Interviewer: The target is a reverse transcriptase Ty1/copia-type domain-containing protein from Austropuccinia psidii MF-1.

Target sequence: MLGVKITHDKNFISLDQQHFIESLLKLYGMGKCKPVSTPLPPQAHMGPASEDELARFKELKISYRSAIGSINYLSTASRPDLSYAVSSLSQFLENPGINHWNNFLHVLKYLNGSQDVGLV

Starting nanobody, numbered sequentially along the chain: QVQLVQSGGGLVQAGGSLRLSCAASVRISDLYRMGWYRQAPGKQRELVADILIDGSTNYADSGKGRFTISRDNAKNTVYLQMNRLKPEDTAVYYCHALSQLDYPTEAWGQGTQVTVSS

Structure prediction before any mutation:
Amino acid sequence: MLGVKITHDKNFISLDQQHFIESLLKLYGMGKCKPVSTPLPPQAHMGPASEDELARFKELKISYRSAIGSINYLSTASRPDLSYAVSSLSQFLENPGINHWNNFLHVLKYLNGSQDVGLV
Amino acid sequence: QVQLVQSGGGLVQAGGSLRLSCAASVRISDLYRMGWYRQAPGKQRELVADILIDGSTNYADSGKGRFTISRDNAKNTVYLQMNRLKPEDTAVYYCHALSQLDYPTEAWGQGTQVTVSS
């Protein structure tokens, strides 16, 4: 049983976090991504999506809400360094565009490069 | 970039079966989603079935219960088994892949005609 911190009780959180991050990366096809050093790119495009950006993301048929929920879980459980990124991306749950999706994928690249950072 | 090469298709009588194949130029175990779309004359391309990287599958209502998507990671190939075919299934069938390794990138196969005669 993965990922439910409430049901597990060890010094273990670091191992459970790493396993969760690995599973999350695999879920989105990012297991072999090149890591990056920041949760969001500098001057990330976080404004409302244009009509083109909305259409491009809609064509992918991906649940934005499920994706943001996964990193929100991490930010509240063990990764406060994600808090700004999660808060910013959560503003677009009703109208996500490809620009917001690319920023979510950047968060995953950051997680790939920083699986040990959240151990505080 | 991902290249997709399709095989299978052709003419079949109603009630018959066909298996479509789609071979990828990369390891399909690394692709977020692969699937099959179809386009009948004068209609928009529509999803038939897809399979996600975790192995979960989705089917459009039109083929649910008759069509099965599967993959063979060793052969880098995705299959669509189509049973109990109907004339309404006549279309060009396209293989599709979505990679998200860096940014979302789609690839499409060349298309294969499926014709179901009554």

Designer: All structures and binding changes here are computed predictions, not laboratory measurements.

Interviewer: The first candidate has L98F and P104L in the binder's CDR3. Both original residues touch target Leu60, and Pro104 also meets target Leu105. Do these mutations do anything to binding?

Designer: Yes, they are predicted to strengthen it, so this becomes the parent sequence. Phe98 adds target Ile62, and Leu104 forms a backbone hydrogen bond to target Asn102. Replacing proline frees a backbone NH, which may help, but either mutation could deserve the credit.

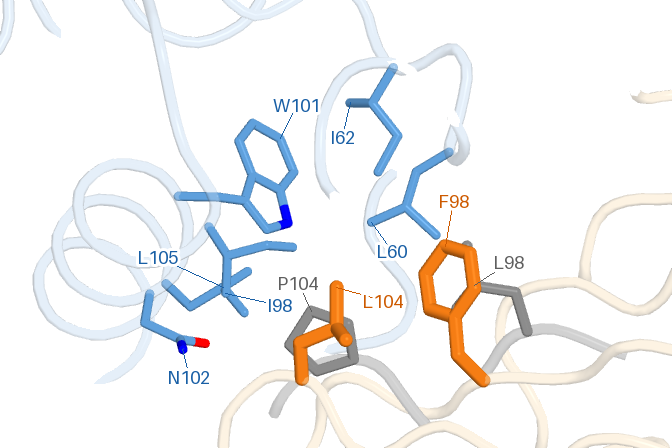
L98F and P104L near target Leu60, Ile62 and Asn102, with old side chains gray, new ones orange and target residues blue. Each close-up shows one of several predicted models, with close polar atoms joined by dashes; the text goes by what most predictions agree on, which may be fewer bonds.

Interviewer: Next are L101W and L104W. Binder Leu101 rests against target Met30, Lys32 and Cys33, and Leu104 against target Leu60. Would dropping this candidate mean missing a better binder?

Designer: No, predicted binding falls sharply, and no reliable bound arrangement emerges. Two tryptophans may be too bulky.

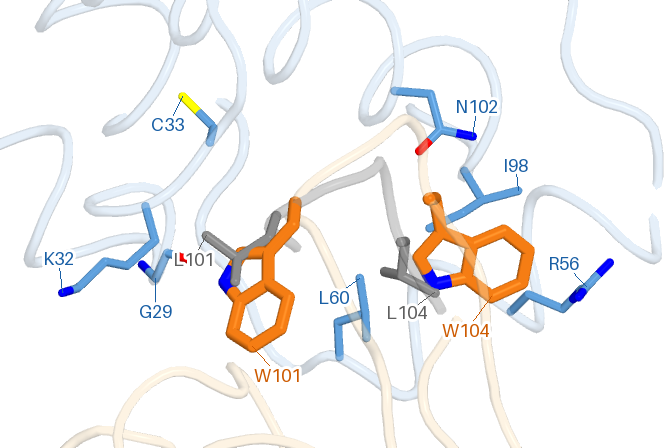
L101W and L104W near target Lys32, Cys33 and Leu60.

Interviewer: Binder Gln100, in CDR3, hydrogen-bonds to target Trp101 and the backbone of target Tyr28. If the parent sequence acquires Q100M, which way does binding move?

Designer: Downward, in the prediction. Met100 touches Trp101 but makes neither hydrogen bond, and its packing probably falls short of replacing them.

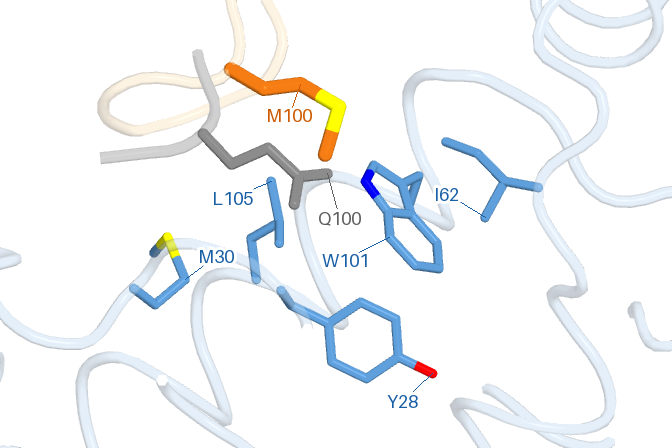
Q100M near target Tyr28 and Trp101.

Interviewer: In CDR1, Asp30 forms a salt bridge with target Lys32, and Arg33 hydrogen-bonds to the backbone of target Leu60. How would you characterise the impact of D30I with R33Y?

Designer: The modelled bound state is severely destabilised, with no dependable placement of the binder. Giving up two polar interactions is a plausible cause, though I can't divide the blame.

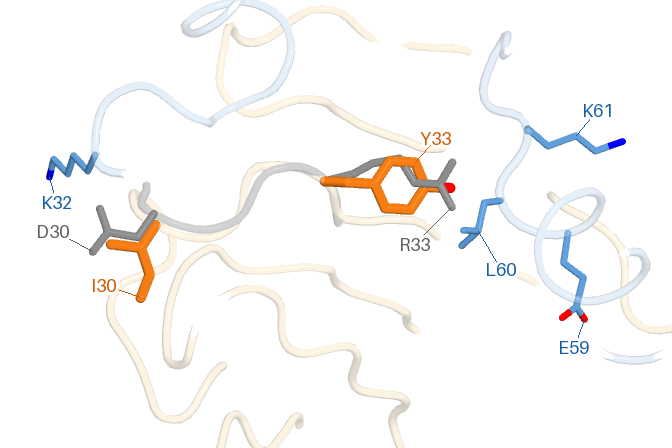
D30I and R33Y, laid onto the parent sequence's pose, near target Lys32 and Leu60.

Interviewer: If D30L alone replaced that salt-bridging aspartate, would binding suffer?

Designer: Yes, it is predicted to. Leu30 lies against target Lys32 but cannot pair with its positive charge, which suggests the charge matters here.

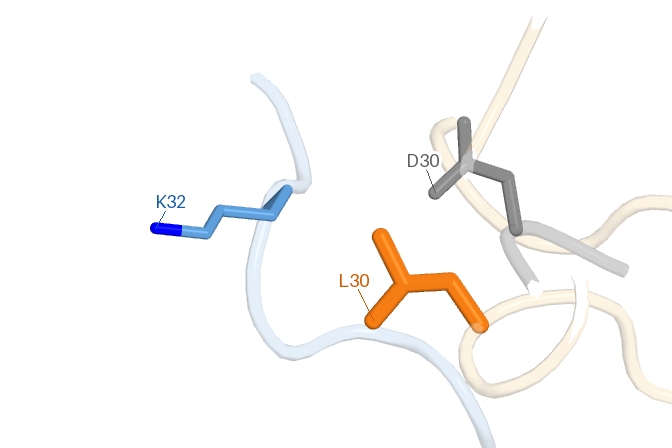
D30L beside target Lys32.

Interviewer: Binder Ile53, in CDR2, only grazes target Lys26 and Gly29, while Leu101 sits against the target's Met30 to Cys33 loop. Does I53L with L101W do anything to binding?

Designer: Yes, it greatly weakens predicted binding and leaves the pose uncertain. Both candidates carrying L101W lose a reliable pose, so I suspect the large ring, although it never appears alone.

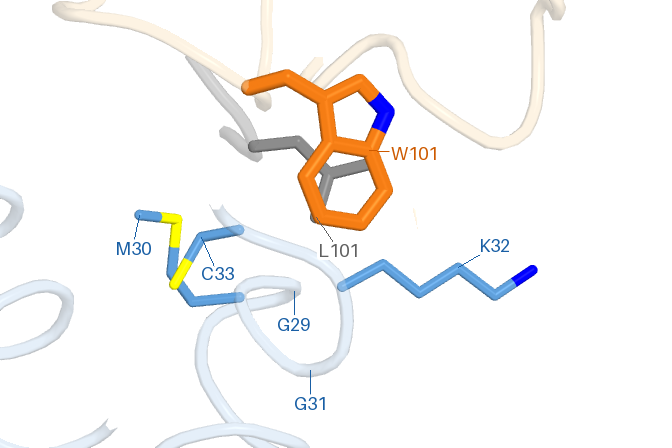
L101W near target Met30, Lys32 and Cys33.

Interviewer: I'm tempted to drop Q100V with L101D, which replaces the binder's hydrogen-bonding glutamine and that same loop-contacting leucine. Would I miss a better binder?

Designer: No, computed binding declines steeply. Val100 touches target Met30 and Leu105 without hydrogen bonds, and Asp101 hardly reaches target Cys33 and Lys34. Lost polar anchoring and lost hydrophobic packing could both contribute.

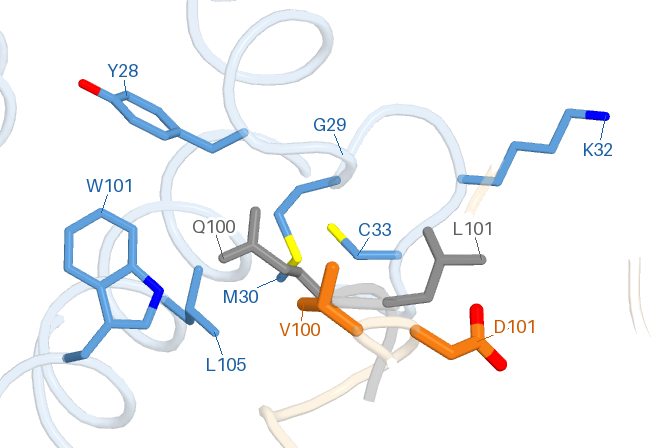
Q100V and L101D near target Met30, Cys33 and Leu105.

Interviewer: Suppose the parent sequence acquires Q100L and Y103K. Gln100 bonds to target Tyr28 and Trp101, while CDR3's Tyr103 contacts target Asn102, His106 and Lys109. Where does binding go?

Designer: Far downward, by prediction, with no trustworthy pose. Leucine cannot make the glutamine's hydrogen bonds, and the new lysine might be repelled by target Lys109, but their effects aren't separable.

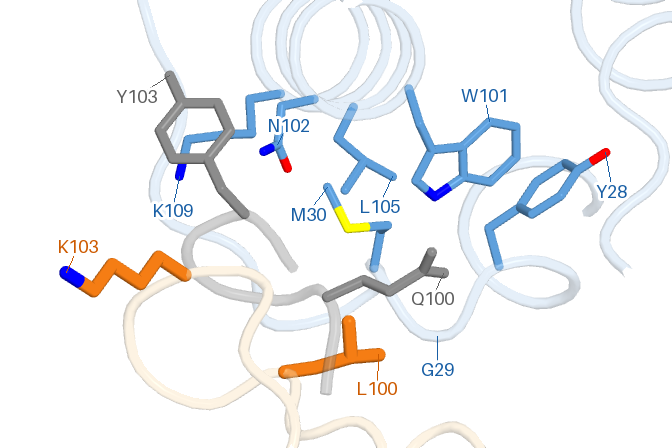
Q100L and Y103K, laid onto the parent sequence's pose, near target Tyr28, Trp101 and Lys109.

Interviewer: Q100E keeps the shape of the glutamine bonded to target Tyr28 and Trp101, but adds a charge. What is its impact on the bound state?

Designer: The modelled complex is strongly destabilised. Glu100 keeps the Trp101 bond and loses the one to Tyr28. A carboxylate cannot donate a hydrogen bond to a backbone carbonyl, and burying its charge is probably costly.

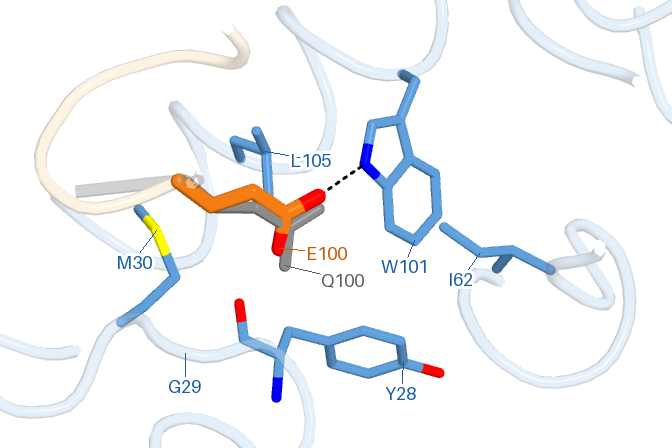
Q100E near target Tyr28, Met30 and Trp101.

Interviewer: Binder Leu104 touches target Leu60 and bonds through its backbone to target Asn102. Would binding suffer with L104W alone?

Designer: Yes, badly, according to the prediction. Trp104 keeps both interactions and adds target Arg56 and Ile98, so the contacts don't explain the decline. The ring may simply fit poorly.

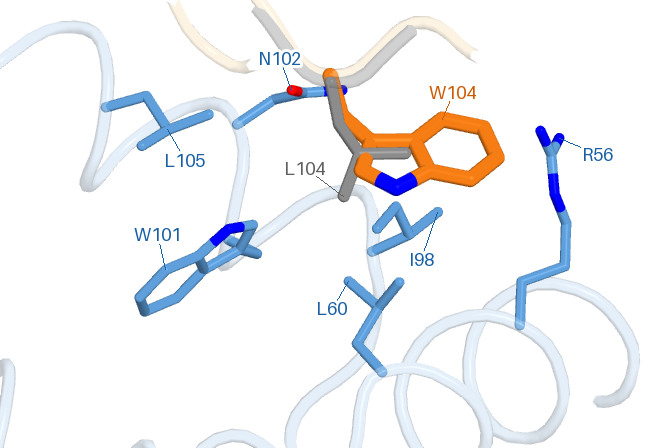
L104W near target Arg56, Leu60 and Ile98.

Interviewer: Q100N shortens the amide side chain that bonds to target Tyr28 and Trp101. Does it do anything to binding?

Designer: Yes, it strengthens predicted binding and joins the parent sequence. Asn100 keeps both hydrogen bonds and the contact with target Leu105, and now packs against target Met30 and Trp101 too. The shorter amide probably nestles in more closely.

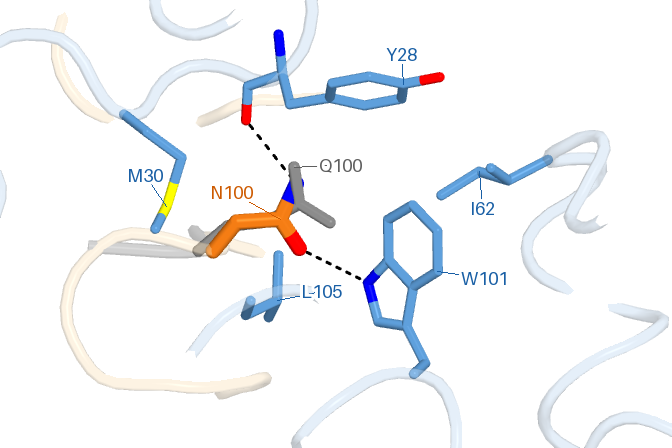
Q100N near target Tyr28, Met30, Trp101 and Leu105.

Interviewer: Next come F98L and Y103D. Binder Phe98 touches target Leu60 and Ile62, and Tyr103 meets target Asn102, His106 and Lys109. Would dropping this candidate mean missing a better binder?

Designer: Yes, keep it; it is expected to bind better and becomes the parent sequence. Leu98 retains only Leu60, and Asp103 only Asn102. Meanwhile, binder Leu104 shifts from target Leu60 to Ile62, and Ile53 gains target Leu27. The binder may settle more comfortably, but neither mutation can be singled out.

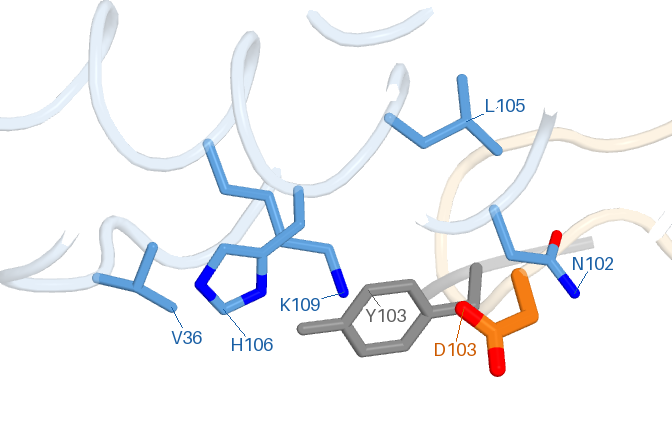
Y103D near target Asn102, His106 and Lys109.

Interviewer: Binder Leu98 now touches target Leu60, and Leu104 touches target Ile62, Ile98 and Trp101. With L98R and L104G, which way would binding move?

Designer: Steeply downward in the model, which finds no convincing pose. Arginine brings charge to a hydrophobic patch, and glycine removes a side chain that fills it. Either could be responsible.

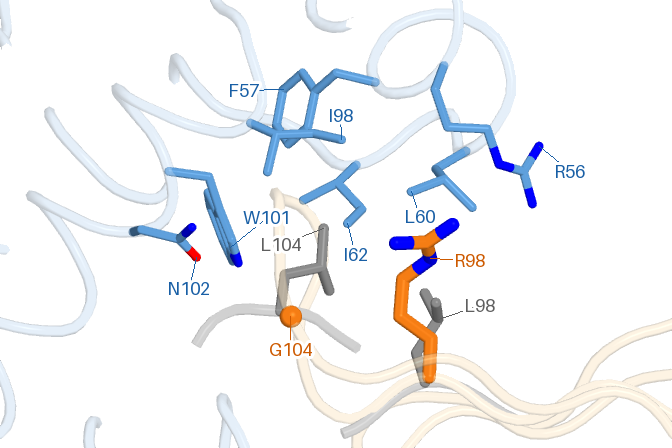
L98R and L104G, laid onto the parent sequence's pose, near target Leu60, Ile62 and Trp101.

Interviewer: How would you characterise the impact of N100F, which replaces the asparagine hydrogen-bonded to target Tyr28 and Trp101?

Designer: The predicted stability is about unchanged, so the parent sequence keeps Asn100. Phe100 loses both bonds but packs against target Tyr28, Met30, Ile62, Trp101 and Leu105. Broad aromatic contact apparently compensates where methionine's limited contact does not.

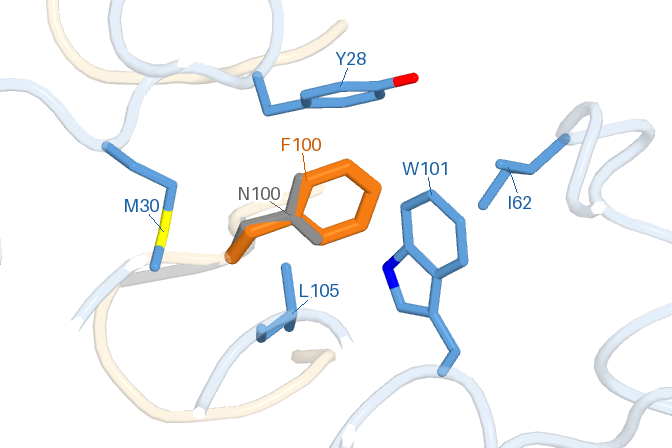
N100F among target Tyr28, Met30, Ile62, Trp101 and Leu105.

Interviewer: Binder Leu104 sits against target Ile62, Ile98 and Trp101, and CDR3's Glu106 forms a salt bridge with target Arg56. Would binding suffer with L104Y and E106Q?

Designer: Yes, the predicted loss is large. Tyr104 touches target Leu60 and Ile98 but leaves Ile62 and Trp101, while Gln106 makes no lasting contact. A poorly fitting ring would echo L104W, though the missing salt bridge may also matter.

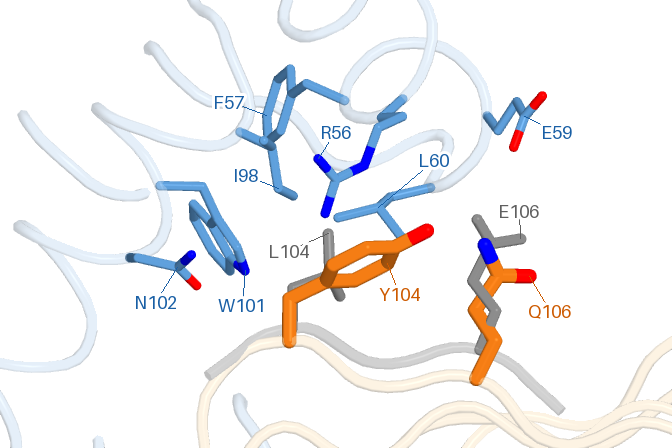
L104Y and E106Q near target Arg56, Leu60 and Ile98.

Interviewer: In CDR1, Arg27 lies near the similarly charged target Lys32, and Arg33 bonds to the backbone of target Leu60. Does R27Y with R33G do anything to binding?

Designer: Yes, predicted binding weakens greatly. Tyr27 only brushes Lys32, and Gly33 has no consistent contact. Losing Arg33's hydrogen bond may outweigh any relief from repulsion, although that mutation isn't isolated.

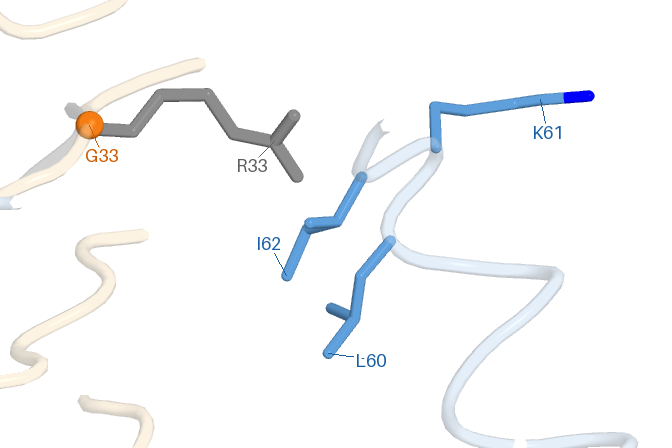
R33G near target Leu60, Lys61 and Ile62.

Interviewer: Which design comes out best overall?

Designer: The one carrying Q100N, Y103D and P104L, with position 98 back to leucine. It has a confidently modelled interface and is predicted to bind far better than the starting nanobody.

Final sequence: QVQLVQSGGGLVQAGGSLRLSCAASVRISDLYRMGWYRQAPGKQRELVADILIDGSTNYADSGKGRFTISRDNAKNTVYLQMNRLKPEDTAVYYCHALSNLDDLTEAWGQGTQVTVSS

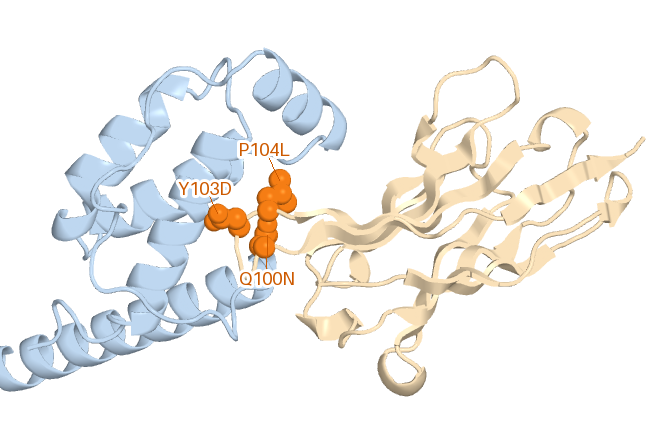
The final complex, with the target pale blue, the binder pale orange and side chains that differ from the start as orange spheres.

Interviewer: What does this target want from a binder?

Designer: The predictions favor an interface carried mainly by CDR3. At binder position 100, they favor a short amide bonding to target Tyr28 and Trp101, with phenylalanine doing about as well. They favor leucine at 104 against target Ile62, Ile98 and Trp101. Evidence from paired mutations supports leucines at 98 and 101, facing target Leu60 and the Met30 to Cys33 loop, and aspartate at 103 beside target Asn102.

Around that core, they favor binder Asp30 paired with target Lys32 and, less certainly, Arg33 bonded to the target backbone and Glu106 paired with target Arg56. They argue against glutamate or methionine at 100, leucine at 30 and tryptophan at 104. More tentatively, they discourage tryptophan at 101, tyrosine or glycine at 104, and charges in place of the leucines at 98 and 101.